Designing a minibinder against the FAD assembly factor SdhE

The N-terminal helix of SdhE from Hyphomicrobiales poses a chemical problem: it mixes positively charged lysine and arginine side chains with nonpolar and aromatic ones. A binder must cover the nonpolar surface while leaving each charge a partner or access to water. Here a 92-residue minibinder is mutated against this site, and each design is compared with the best so far, called the incumbent. Binding has not been measured; every structure and effect described comes from a computational prediction.

Target sequence: MNSQDVRLKRAYYRACHRGTKEMDWMLGRFAGAALETMNHDDLTTFEELIALPEPLIDAMLKGAAHADGSMADMIARIRRHHGMDTPTA

Starting binder sequence: SEEEKEKIVFEYIKKIEELLKKMVKIKKEGGDPKEFKKLFEEVMNIIFIIKEIMNGNLRFLIPRLDEWSDDEQAVLFKILEKVEEEERRRRQ

In silico complex, binder last:
Amino acid sequence: MNSQDVRLKRAYYRACHRGTKEMDWMLGRFAGAALETMNHDDLTTFEELIALPEPLIDAMLKGAAHADGSMADMIARIRRHHGMDTPTA
Amino acid sequence: SEEEKEKIVFEYIKKIEELLKKMVKIKKEGGDPKEFKKLFEEVMNIIFIIKEIMNGNLRFLIPRLDEWSDDEQAVLFKILEKVEEEERRRRQ
């Protein structure tokens, strides 16, 4: 297993083991579908996202906390993967 | 209690780390494949114990990966794949 394979596996398992079924599903299902197709910048952004405190990740996924730049794009991708509605405002 | 579970799980994680270091050494030095397999199975059993304590979740083990070498992580991921295969067999 080369170092890139280790990096992808690490991100996958970290996404799958958040501590609640909802967060495991939200991040793990997305990671299983998307990680192998991420470019370098996307993978870096995803790794930064899953390293954040759980309450912040949850707030960003729900639209209660602000994200910008590539992080906002990543949040939108995860929300789209799960068919979450666009905020009404 | 949650604190008691964390202490028990932490001791199991320390054991996993010790066993992974031995396994990487065997692999790098061309050691006995029977000893490697024995350690592999021992780590698998510990992972099953941790998952039982934590209702299937490895959230205390996975963050520790940053403290381990890439070689140790690679071995662990192979073990986790076998754990998942075994879980599928048990569910049929």

The starting binder meets the target mainly through its third and fourth helices. Helix 3 lies against target R10, Y13, R14 and H17 and reaches the loop residues R18 and G19. Helix 4 covers target M1, V6, K9, R10 and Y13. Mutations always refer to the binder.

1. The first design is F77R/L80I/E84A, and its predicted binding is far weaker than that of the starting incumbent. All three positions lie on helix 4. Originally F77 rests against target M1, V6, K9, R10 and Y13, while L80 and E84 both touch Y13, the glutamate also forming a hydrogen bond. The mutant has no reliable placement on the target. An arginine beside target K9 and R10 probably suffers repulsion, and alanine cannot supply the hydrogen bond.

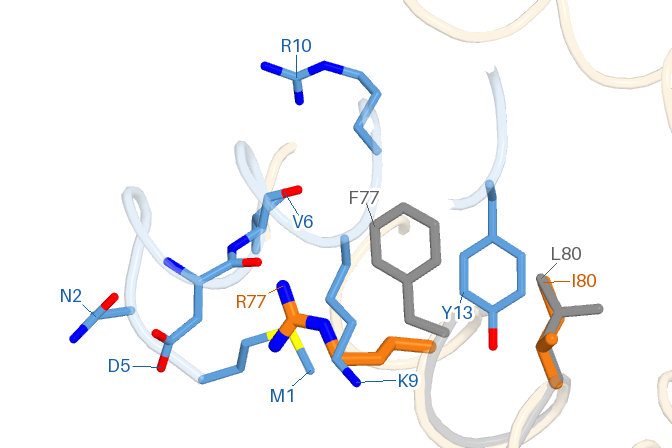
F77R and L80I, overlaid on the earlier pose near target M1, V6, K9, R10 and Y13, with old side chains gray, new ones orange and target residues blue. These views use one predicted model apiece and draw its polar contacts as dashes; only those that persist from model to model count as bonds in the text.

2. Under N57Y/F77H, predicted affinity falls sharply, and no dependable complex emerges. In the incumbent, the binder's loop residue N57 touches target H17 and hydrogen-bonds to target D24. Histidine keeps a ring at position 77, but a smaller, more polar one that may cover the broad patch poorly. The bulkier tyrosine in the loop could also be responsible.

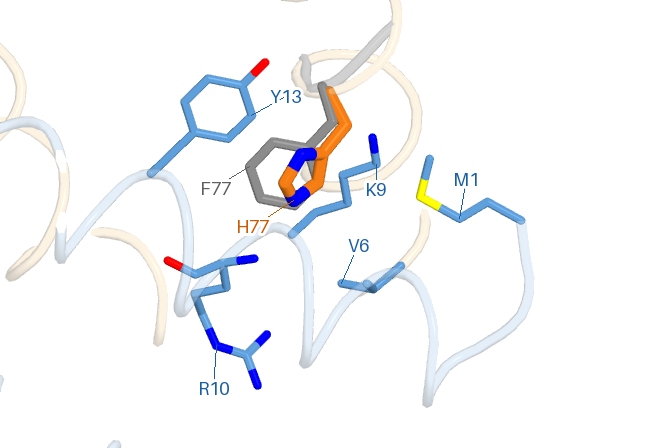
F77H, overlaid on the earlier pose, with target M1, V6, K9, R10 and Y13.

3. With G56Y/L80F, binding holds about steady in the model. F80 lies against target Y13 as leucine does, so this position appears to have room for an aromatic ring. In the binder's loop, G56 only grazes target H17, and Y56 finds no lasting contact. Binder L58 loses its backbone hydrogen bond to target H17, and binder R59 leaves target R18 and G19. The incumbent stays.

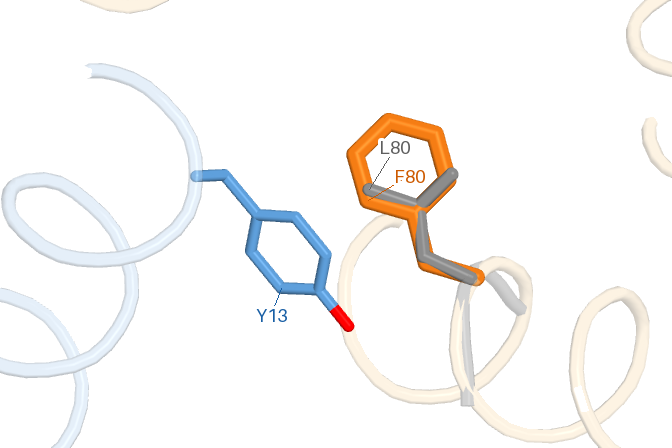
L80F beside target Y13.

4. For I62Q/Q73D, computed binding is far weaker than the incumbent's, and the binder's position becomes uncertain. I62, on helix 3, normally sits among target Y13, R14 and H17, where a polar amide is probably a poor substitute for hydrocarbon. Q73, on helix 4, touches target V6 and hydrogen-bonds to target R10. Aspartate might seem a good partner for that arginine, but it is shorter and brings a charge close to the valine.

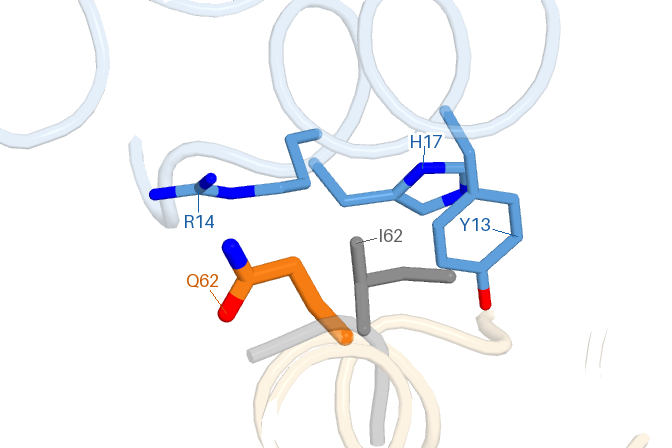
I62Q with target Y13, R14 and H17.

5. Under D66K/E81A/E84R, expected affinity drops steeply, leaving no credible pose. These mutations remove the acids behind three interactions: the salt bridge from D66 to target R14, the salt bridge from E81 to target K9, and the hydrogen bond from E84 to target Y13. Two of the replacements are positive, so repulsion from the basic target helix plausibly adds to the loss.

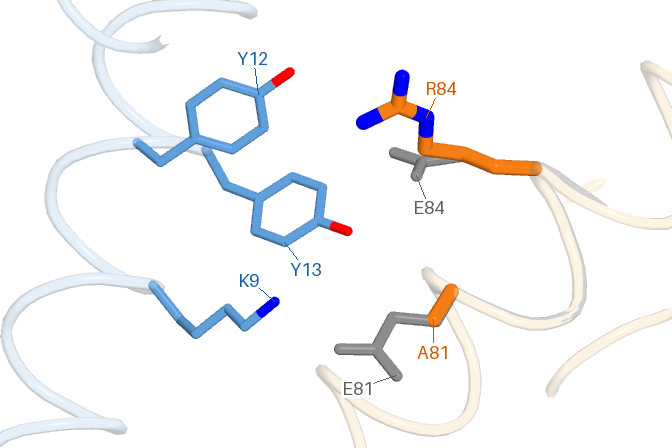
E84R and E81A, overlaid on the earlier pose, with target K9, Y12 and Y13.

6. With D66Y/Q73L, binding rises greatly in the model. On helix 3, Y66 gives up the aspartate's salt bridge to target R14, but lies against both R10 and R14 and hydrogen-bonds to the latter. Arginine has a hydrocarbon stem and a flat charged head, both of which can rest against an aromatic ring. On helix 4, L73 loses the hydrogen bond to target R10 and keeps the contact with target V6, a natural partner for leucine.

Better packing probably outweighs the lost polar interactions, although the gain belongs to the pair of mutations. It comes even as binder N57 releases target H17 and D24, and binder R59 loses a contact with target R18. This design becomes the incumbent.

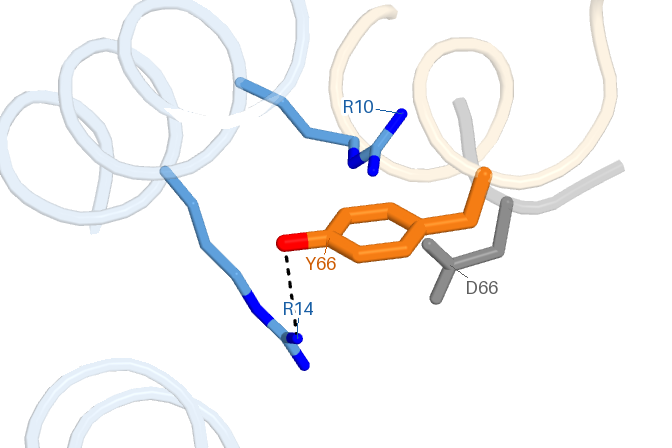
D66Y with target R10 and R14.

7. The next design, L73W/F77D, is predicted to bind far more weakly than the new incumbent, and it cannot be placed with confidence. Tryptophan may be too bulky where L73 meets target V6. Aspartate at 77 could in principle attract target K9 or R10, but it cannot replace the ring's coverage of target M1, V6 and Y13.

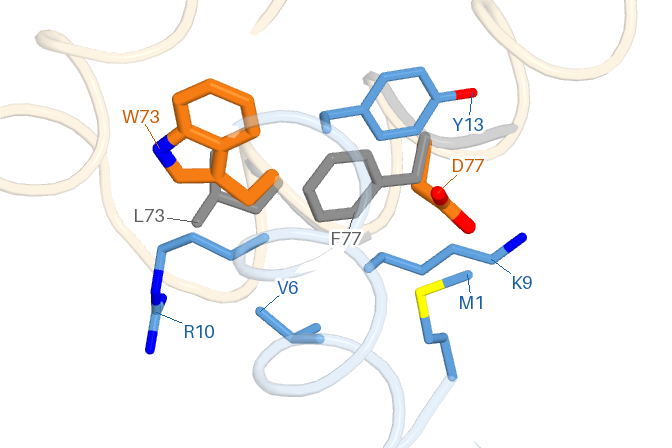
F77D and L73W, overlaid on the earlier pose, with target M1, V6, K9, R10 and Y13.

8. Under A74V/F77D, predicted affinity goes far down, again without a trustworthy pose. A74, on helix 4, touches target M1, and valine adds bulk there. F77D has now accompanied a large loss with two different partners, which makes it the likelier cause and leaves the effect of valine unknown.

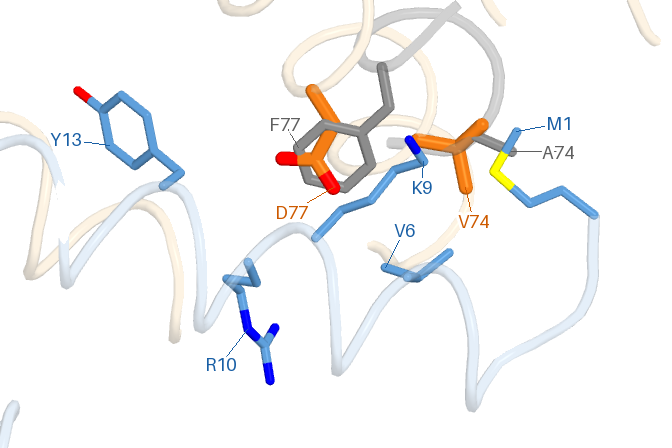
F77D and A74V with target M1, V6, K9, R10 and Y13.

9. With F77S/L80R, modelled binding drops heavily, and no convincing complex forms. Serine is too small to span the surface under F77, while arginine puts a positive charge where L80 meets target Y13. Together they probably strip helix 4 of much of its nonpolar contact.

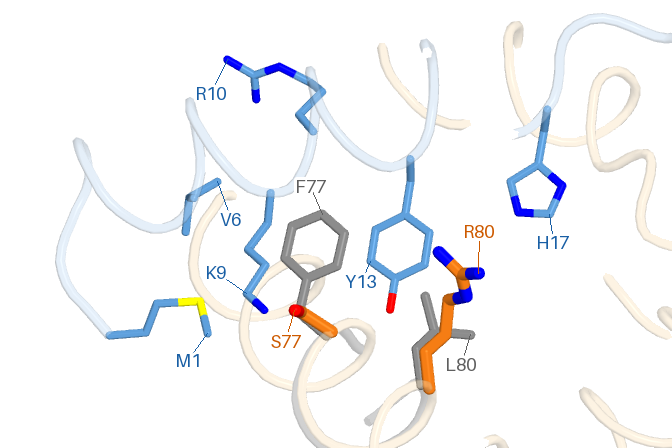
F77S and L80R, overlaid on the earlier pose, with target M1, V6, K9, R10, Y13 and H17.

10. For K28E/Y66D/E72V, computed binding is weaker than the incumbent's. Positions 28, on helix 1, and 72, on helix 4, have no stable target contact before or after. The restored D66 merely brushes target R10 and R14, without recovering its salt bridge. Binder D70 gains a contact with target V6, while binder E84 stops packing against target Y13. Since L73 is still present, the result suggests that Y66 contributes in its own right, though the other two mutations may also matter.

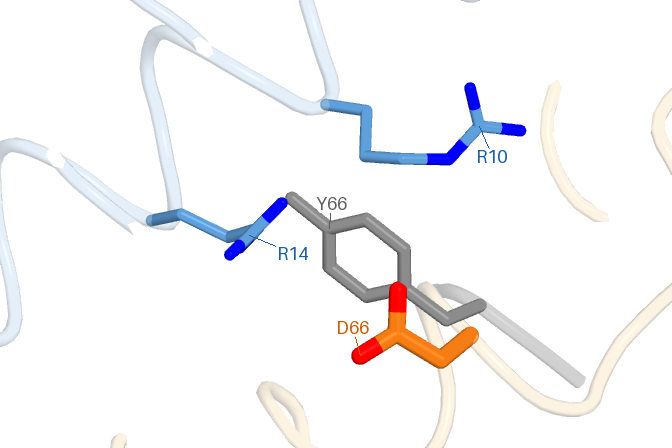
Y66D with target R10 and R14.

11. Under K38R/N55G/F60L, predicted affinity goes up. None of these positions, in helix 2, a loop and helix 3 respectively, makes a lasting contact with the target in either form, so the contacts do not explain the gain. An effect on the binder's own shape is possible, since glycine, for example, eases tight turns. All three mutations pass into the new incumbent.

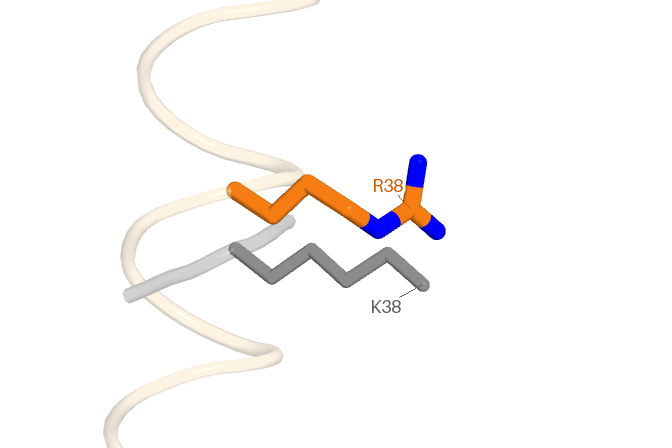
K38R, with no target residue near enough to be drawn.

12. With F77W/L80I, binding falls sharply in the model, and the pose is unreliable. Both mutations keep nonpolar character, so shape is the likely difficulty. Tryptophan may overfill the space between target M1, V6, K9, R10 and Y13. Isoleucine branches closer to the backbone than leucine and may meet target Y13 less well. Either could account for the result.

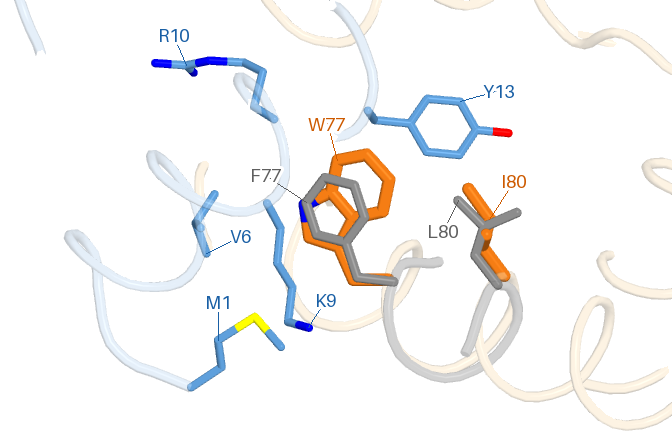
F77W and L80I with target M1, V6, K9, R10 and Y13.

13. The R59Y/I62P/L65M design has weaker predicted binding than the incumbent, despite several new contacts along helix 3. Y59 touches target G19 as well as R18, and M65 reaches target Y13 as well as R10. P62 keeps target Y13 and R14 but loses H17. Nearby, binder L58 moves from target H17 to Y13, forfeiting its backbone hydrogen bond, and binder Y66 exchanges its hydrogen bond to target R14 for one to target E47. Proline, which lacks a backbone NH, may distort the helix and cause this rearrangement.

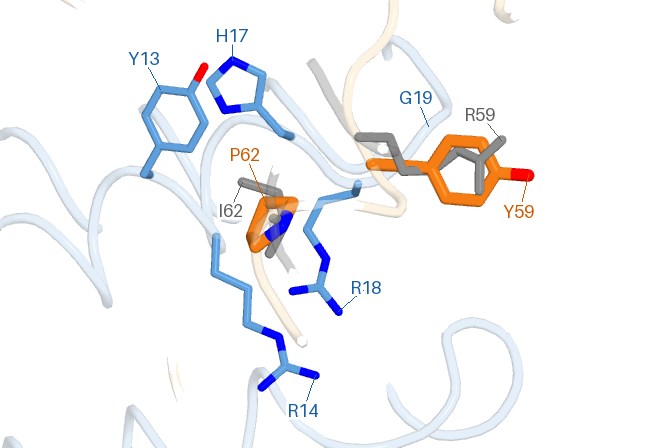
I62P and R59Y with target Y13, R14, H17, R18 and G19.

14. Under E18G/D71E/K78N, expected affinity holds roughly steady. Positions 18, on helix 1, and 71, on helix 4, remain without stable target contacts, and N78, also on helix 4, only skims target M1. Binder L65 gains a backbone hydrogen bond to target R10 with no evident net benefit, and the incumbent stays.

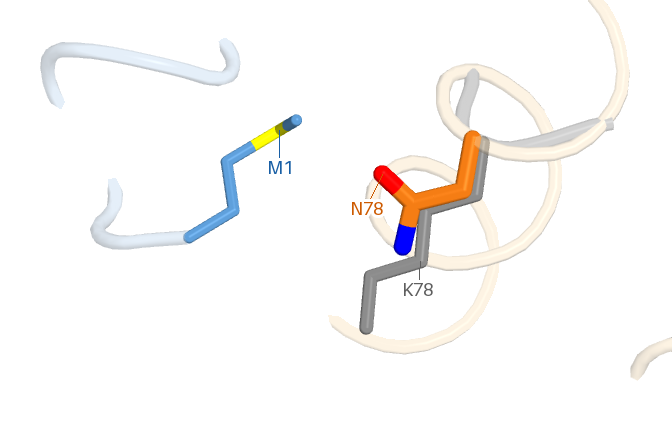
K78N near target M1.

15. With R64K/K78N, modelled binding is about unchanged. Position 64, on helix 3, keeps its positive charge and still makes no steady target contact. N78 again brushes target M1, an encounter that seems too marginal to matter. Neither mutation is kept.

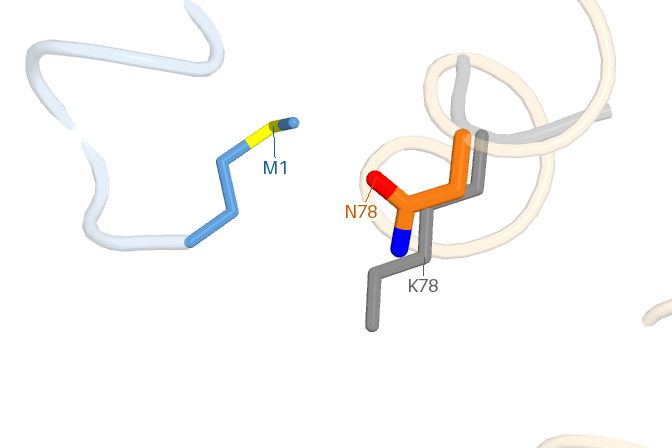
K78N beside target M1.

16. For E2M/M23Q, computed binding is on par with the incumbent's. Both positions lie on helix 1, and neither engages the target before or after mutation, which is consistent with the lack of effect. The incumbent is retained.

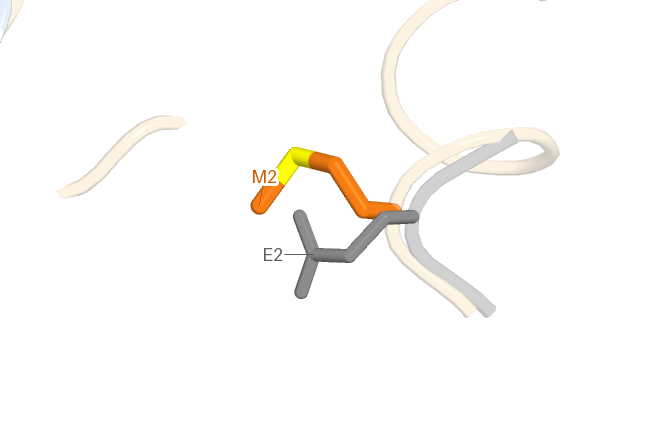
E2M, with no target residue close enough to show.

17. Under L58S/R59D/Y66D, predicted affinity goes far down. S58 hydrogen-bonds to target Y13 in place of leucine's packing and backbone hydrogen bond at H17. D59 grazes target H17, whereas arginine lay against target R18. This time D66 does form a salt bridge with target R14, binder D70 forms another with target R10, and binder L65 gains contacts with target Y13 and R14. However, binder F77 slips off target M1 and V6, and binder E84 loses its hydrogen bond to target Y13. The new ion pairs apparently cannot compensate for the disturbed fit of both helices.

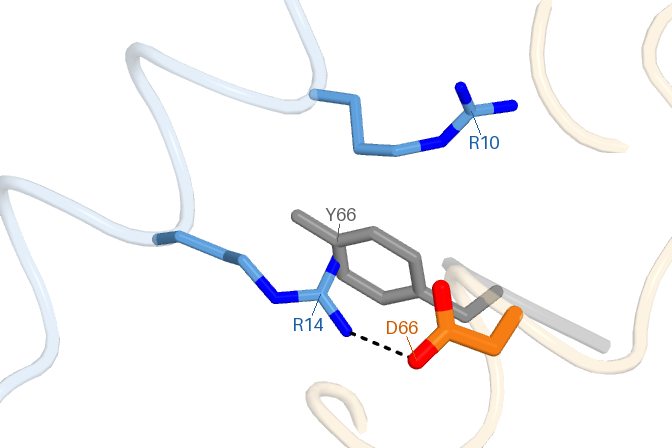
Y66D beside target R10 and R14.

18. With L65R/Y66L/L80Y, binding drops steeply in the model, and no secure pose remains. L65 normally lies against target R10, so arginine here would bring like charges together. Leucine at 66 lacks the ring and hydroxyl that tyrosine offers target R10 and R14. Phenylalanine was tolerated at position 80, beside target Y13, in design 3, which casts more suspicion on the helix 3 mutations, although the extra hydroxyl of Y80 could also interfere.

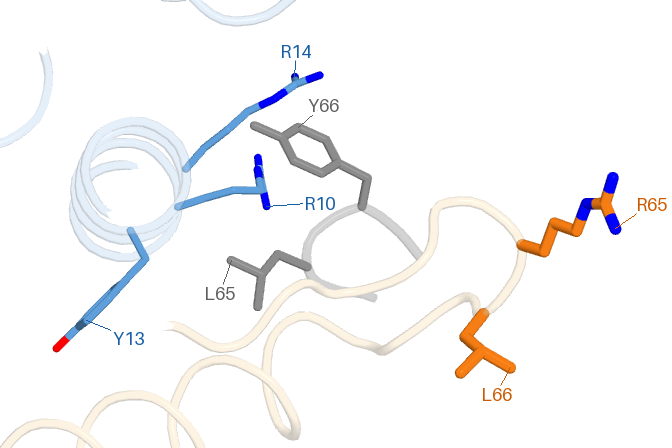
Y66L and L65R, overlaid on the earlier pose, with target R10, Y13 and R14.

19. The I62L/E81K design is predicted to bind far more weakly than the incumbent, with no well-defined placement. Leucine preserves the size of I62 but changes the shape presented to target Y13, R14 and H17. E81K replaces the salt-bridge partner of target K9 with another positive charge. The reversal is the more obvious liability, but the two effects are not separated.

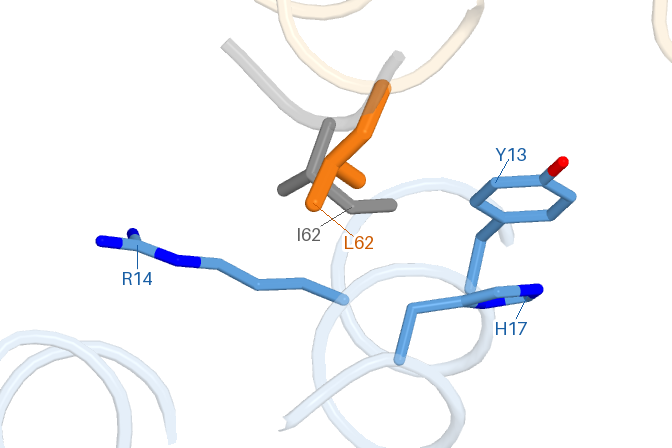
I62L with target Y13, R14 and H17.

The best design overall is design 11, which carries K38R/N55G/F60L/D66Y/Q73L. Its predicted binding is far stronger than that of the starting binder, and its interface is modelled with confidence.

Final binder sequence: SEEEKEKIVFEYIKKIEELLKKMVKIKKEGGDPKEFKRLFEEVMNIIFIIKEIMGGNLRLLIPRLYEWSDDELAVLFKILEKVEEEERRRRQ

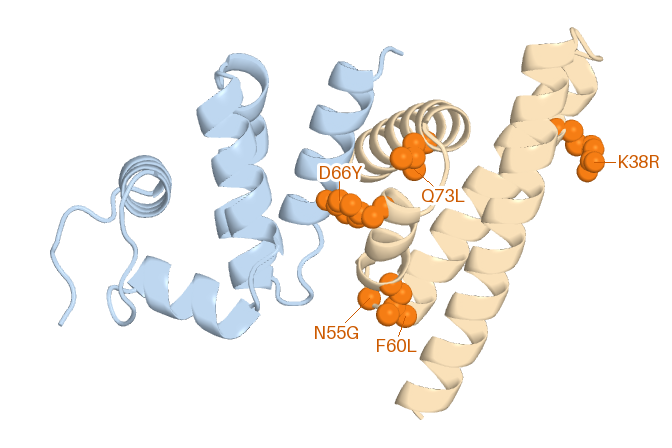
The whole final complex, with the target pale blue, the binder pale orange and side chains that differ from the start shown as orange spheres.

The predictions favor a closely fitted nonpolar surface with a few well-placed polar partners. On binder helix 4, they favor phenylalanine at 77, spanning target M1, V6, K9, R10 and Y13; every design that replaces it fares far worse, though each carries other mutations too. Around it sit leucine at 73 against target V6, alanine at 74 against target M1, and leucine or possibly phenylalanine at 80 against target Y13. Glutamates at 81 and 84 supply partners for target K9 and Y13.

On binder helix 3, the predictions favor tyrosine over aspartate at 66, against target R10 and R14. It is supported by leucine at 65 against target R10, isoleucine at 62 among target Y13, R14 and H17, and leucine at 58, whose backbone hydrogen-bonds to target H17. Arginine at 59 rests against target R18 at the edge of the site.

The modelled results argue against new positive charges facing target K9, R10 or R14, against proline within helix 3, and against trading nonpolar packing for small polar or acidic residues. A basic target surface does not necessarily reward more salt bridges: here the predictions prefer a binder that also packs against the charged side chains.